The surface this binder covers is mostly one face of a helix near the target's N-terminus, together with the loop leading into it and a neighboring patch of greasy and positively charged side chains. The target is SufU, a zinc-dependent sulfurtransferase from Cyanobacteriota, and the design is a minibinder of 73 residues. All structures and binding outcomes here come from computation, and none from measurement.

Target sequence: MPLDNLRTLYQQVILERYKKPRHRGITEPVHRHQRGHNPSCGDTIDLTVQLNEAGDSIEDVKFEGEGCAIAMSSADLMADAARGKTISEALEMVQQFQKMMKGEAEFPKEQRKLNVMQGVAQFPVRIKCATLTWHTLRAALEQTESEFISNEETS

Starting binder: QSREEMYANIVRKMYEILRDFYGDRADAAFRSPDFAAALRRFMRRVEGLDENDPEFQRALNDFIREVLRIVLQ

The binder meets the target with helices 1 and 4. From helix 1, M14, I17 and L18 gather around target L9, while D20 and F21 reach toward target K113. Helix 4 runs past target N5, T8, Q12 and E16. We compare each mutant with the current lead, initially this starting design. Substitutions always refer to the binder.

## Mutant 1

With E16F and F21M, both in helix 1, predicted affinity falls. Binder E16 only grazes target R112, and phenylalanine there finds no steady partner. F21 nestles among target V13, R17, L77, K113 and V116, and methionine keeps all but R17. A flexible chain may fill this site less well than a ring, though either substitution could be responsible.

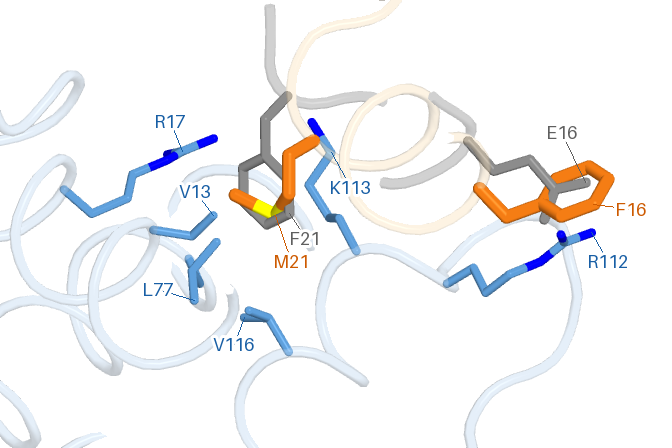
F21M and E16F near target V13, L77, R112 and V116, with old side chains in gray, new ones in orange and target residues in blue. In every panel, a dashed line is a polar contact in that particular model; the text goes by what most predictions agree on, which may be fewer bonds.

## Mutant 2

K13R, in helix 1, is predicted to strengthen binding. Lysine lies against target L3 and L6. Arginine gives up L3, keeps L6 and forms a hydrogen bond to target N5, which plausibly explains the gain. This mutant becomes the current lead.

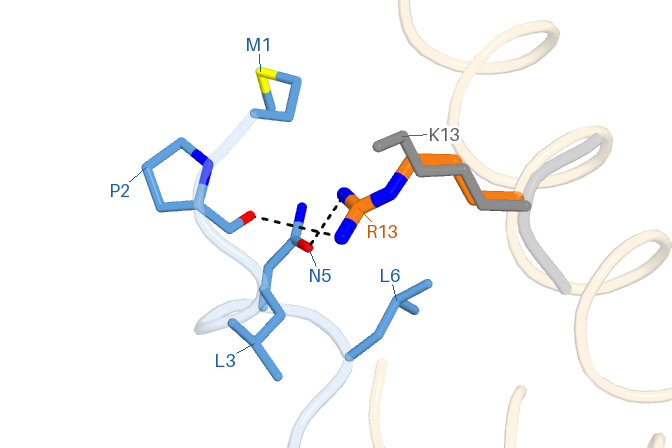
K13R beside target L3, N5 and L6.

## Mutant 3

Combining F21A with L60M, in helix 4, gives a design that ranks far lower. Of the ring's partners, alanine reaches only target V116, whereas methionine still touches target N5 as leucine does. Binder D20 also loses its salt bridge to target R112, and binder R19 comes close to that same positive charge. The emptied hydrophobic site is a likely contributor.

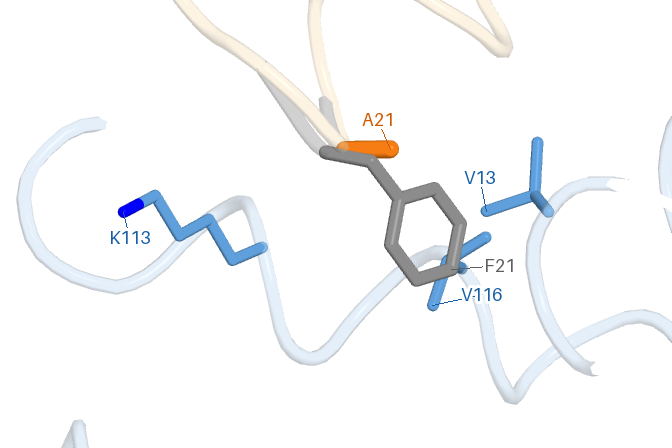
F21A with target V13, K113 and V116, the old binder laid onto the new pose.

## Mutant 4

R13K together with F21E is computed to be unfavorable. Returning to lysine removes the hydrogen bond to target N5. Glutamate forms salt bridges with target R17 and R22, but leaves L77, K113 and V116. The new charge pairs apparently cannot cover the combined losses.

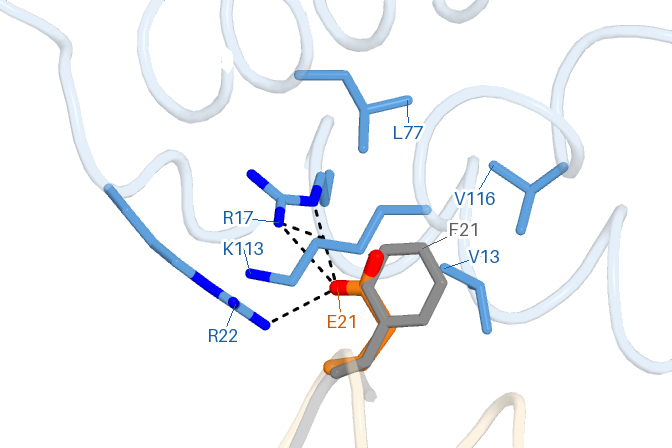
F21E among target V13, R17, R22, L77 and V116.

## Mutant 5

Y22M, in helix 1, is expected to make a much weaker binder. Tyrosine both rests against target E16 and hydrogen-bonds to it. Methionine preserves the contact but has no hydroxyl to offer the carboxylate, suggesting that this polar interaction matters greatly.

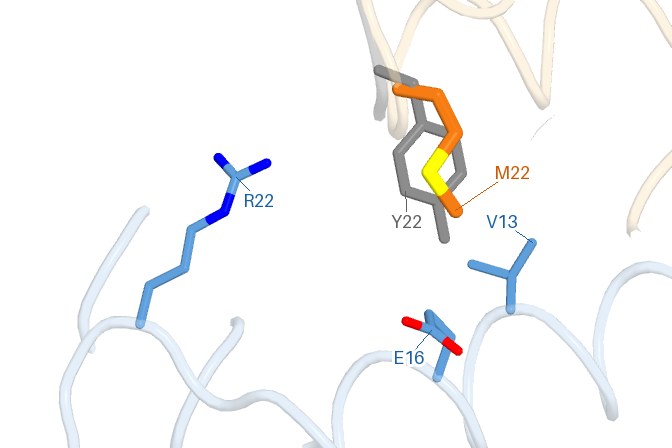
Y22M near target V13, E16 and R22.

## Mutant 6

Predicted affinity falls sharply with F21Y. The added hydroxyl bonds to the backbone of target K113, but the ring loses target L77, and binder D20 slips away from K113. Making room for a polar tip seems to cost more than the new bond returns.

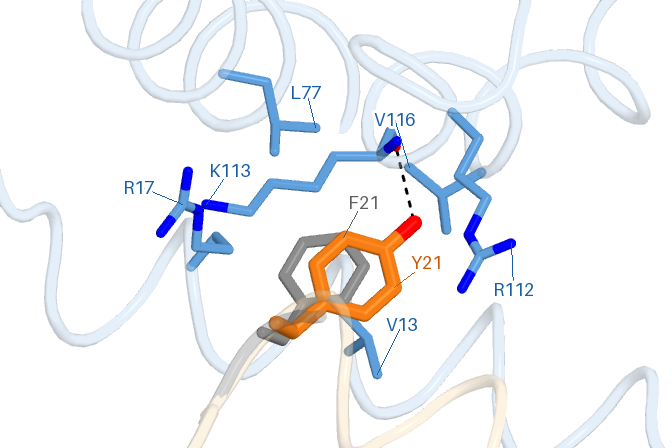
F21Y among target V13, L77, K113 and V116.

## Mutant 7

The pair E16Q and L68V ranks higher. In helix 1, glutamine settles against target R112, which glutamate only brushes. In helix 4, the smaller valine maintains leucine's contact with target Q12, and nearby binder R65 now meets target T8. We cannot divide the credit, and both substitutions pass into the current lead.

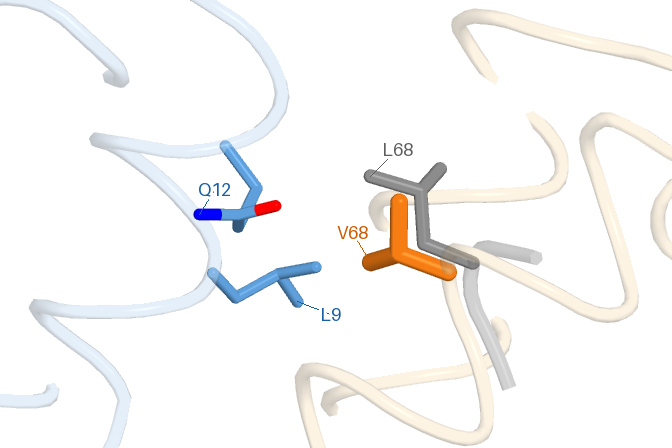
L68V beside target L9 and Q12.

## Mutant 8

D20L with L72V is predicted to weaken binding greatly. Leucine at 20 still lies against target R112 and K113, but cannot form aspartate's salt bridge to R112. In helix 4, valine scarcely reaches target E16, which L72 contacts. Losing the charge pair, shortening the side chain, or both could explain the drop.

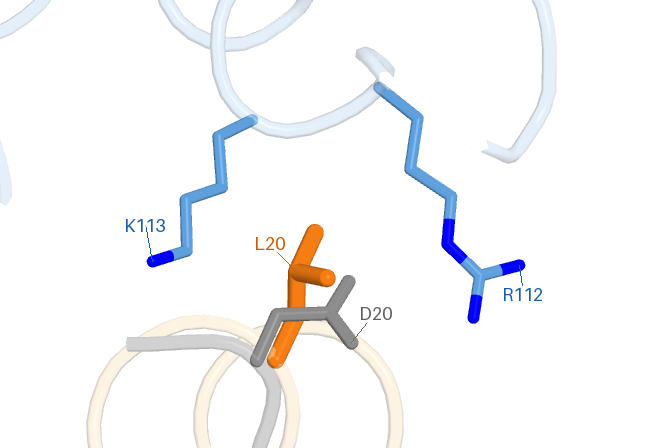
D20L next to target R112 and K113.

## Mutant 9

E51D leaves predicted affinity essentially unchanged. Neither acid at this loop position makes steady contact with the target. Binder M14 loses its touch on target L6, apparently at little cost. The current lead keeps E51.

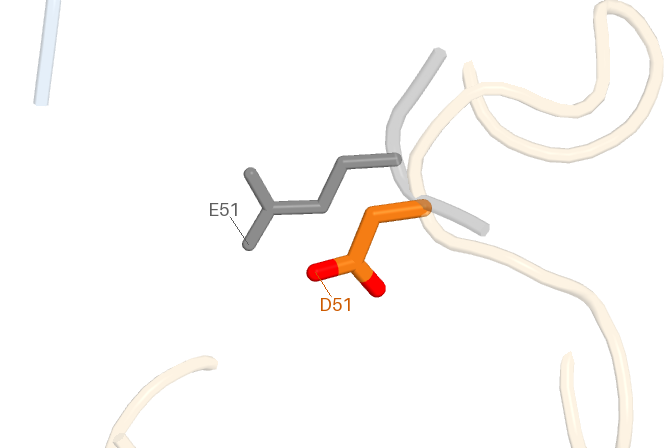
E51D, with no target residue close enough to be drawn.

## Mutant 10

L60F ranks lower. Leucine sits against target N5, while the bulkier ring contacts L6 instead. Binder Q57, a turn away in helix 4, also loses its hold on N5, including a hydrogen bond to the backbone. The ring may disturb the fit around this target loop.

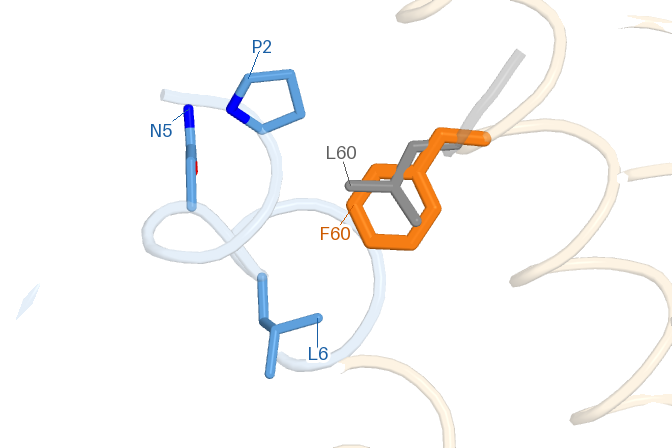
L60F near target P2, N5 and L6.

## Mutant 11

L60M, this time alone, is computed to be unfavorable. Methionine makes only glancing contact with target N5, and binder Q57 again lets go of that residue. Since both replacements are hydrophobic, leucine's compact, branched shape is probably what suits this spot.

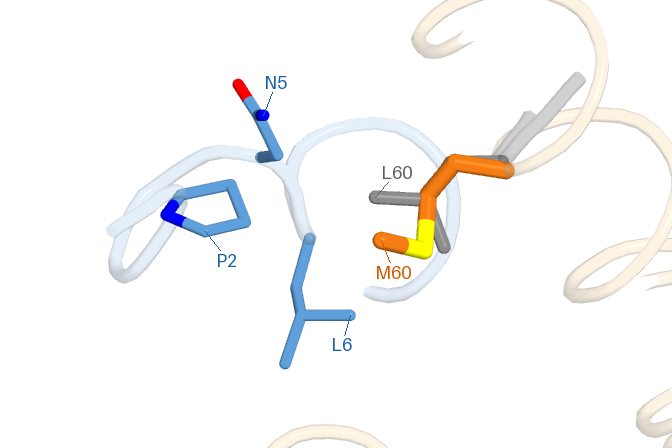
L60M near target P2, N5 and L6.

## Mutant 12

With D20G and Q57L, we get what is expected to be a far weaker binder. Glycine makes a backbone hydrogen bond to target K113, but the salt bridge to R112 disappears, and glycine tends to destabilize helices. Leucine at 57 retains none of glutamine's contact with target N5. Polar links vanish on both helices, so we cannot blame either alone.

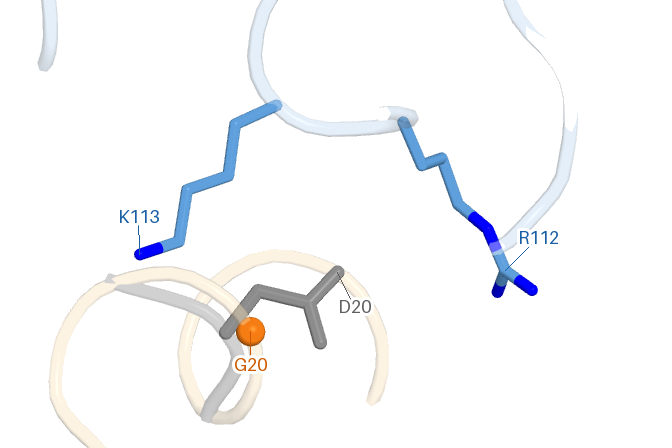
D20G next to target R112 and K113.

## Mutant 13

Q16E plus N61P lowers predicted affinity. Glutamate at 16 returns to merely skimming target R112. In helix 4, proline stays against target T8 but lacks asparagine's hydrogen bond to it, and may distort the helix. Binder Q57 also parts from target N5. Either substitution could contribute.

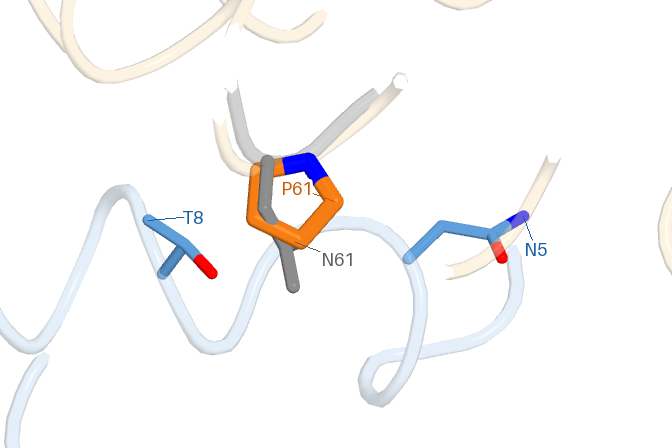
N61P beside target N5 and T8.

## Mutant 14

Q57Y is predicted to weaken binding. Glutamine touches target N5 and hydrogen-bonds to its backbone, whereas tyrosine hardly meets it. Binder D20 also loses contact with target K113. A slender amide seems better able than a rigid ring to reach the exposed backbone of this loop.

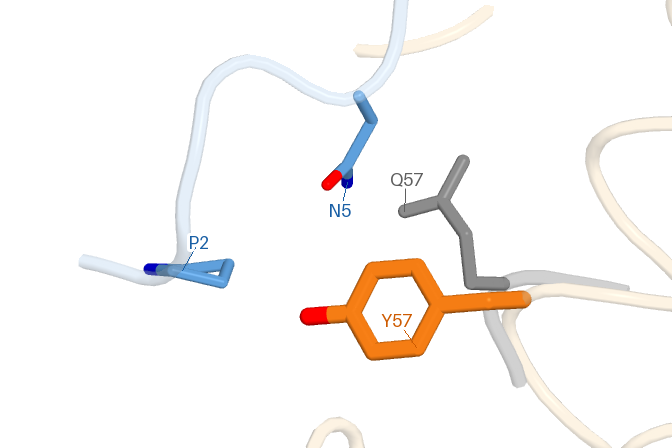
Q57Y near target P2 and N5.

## Mutant 15

Predicted affinity rises with R65Y, in helix 4. Arginine contacts target T8, while tyrosine spans both T8 and Q12, on successive turns of the target helix. Its broad ring probably covers this surface more snugly. This mutant is now the current lead.

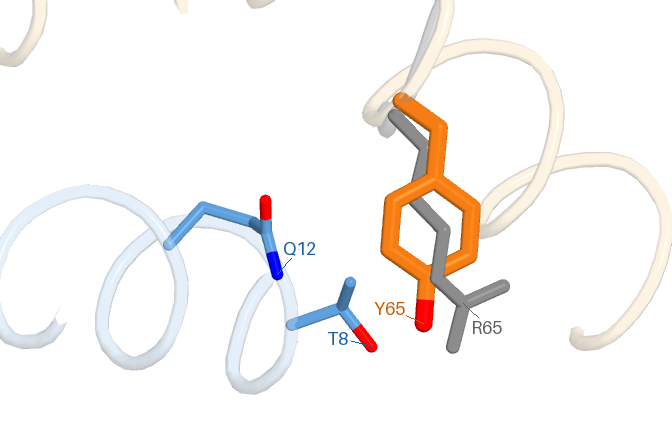
R65Y beside target T8 and Q12.

## Mutant 16

N61Q ranks much lower. Glutamine has the same amide as asparagine and still touches target T8, but the hydrogen bond is gone, as is binder Q57's hold on target N5. An extra methylene likely carries the amide out of position.

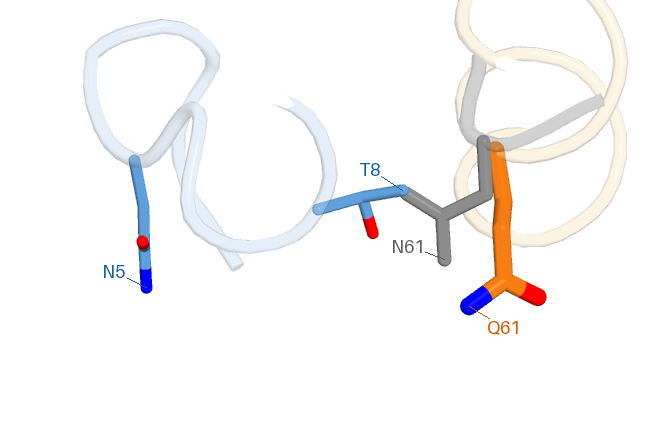
N61Q beside target N5 and T8.

## Mutant 17

F21L is computed to be strongly unfavorable. Leucine keeps target V13 and K113 but loses R17, L77 and V116, and binder Q57 releases target N5. Being hydrophobic is apparently not enough here without the reach of the ring.

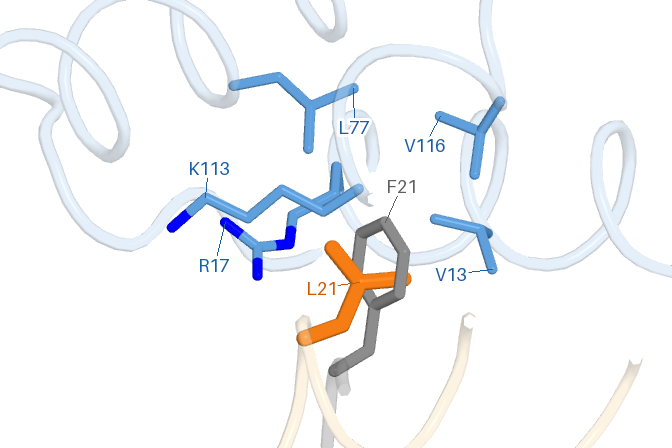
F21L among target V13, R17, L77, K113 and V116.

## What the predictions favor

The best design overall is mutant 15, carrying K13R, E16Q, R65Y and L68V. It ranks far higher than the start, and its interface is predicted with confidence.

Final binder: QSREEMYANIVRRMYQILRDFYGDRADAAFRSPDFAAALRRFMRRVEGLDENDPEFQRALNDFIYEVVRIVLQ

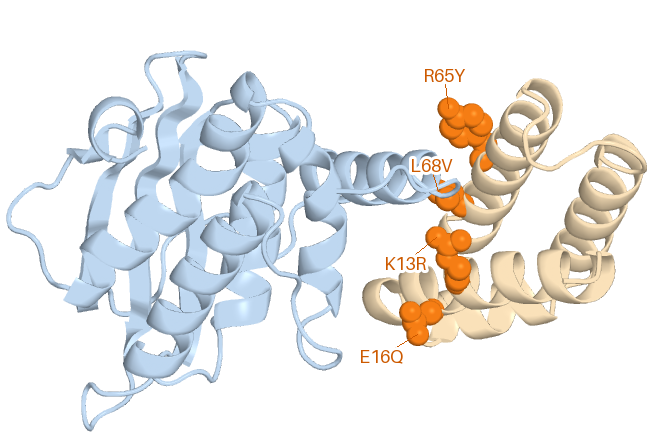
The final complex, with the target in pale blue, the binder in pale orange and side chains that differ from the start as orange spheres.

On helix 1, the predictions favor phenylalanine at 21, filling the site lined by target V13, L77 and V116. Every mutant that replaces it ranks lower, even with tyrosine or leucine as the sole change. Beside it, they favor Y22 for its hydrogen bond to target E16, and probably an acid at 20 for target R112, though D20 is only changed in combination. Binder M14, I17 and L18 supply hydrophobic cover for target L9 and are never varied. Arginine is preferred to lysine at 13, although its bond to target N5 is not a steady feature of the final model.

On helix 4, the predictions favor precisely sized side chains: Q57 and L60 against target N5, the short amide of N61 bonded to T8, and the ring of Y65 across T8 and Q12. V68, along with Q16 on helix 1, is supported only as part of a pair.

The changes to avoid are those that shrink or add polarity to the ring at 21, remove the modelled hydrogen bonds and salt bridge of Y22, Q57, N61 and D20, or put longer or bulkier side chains at 60 and 61.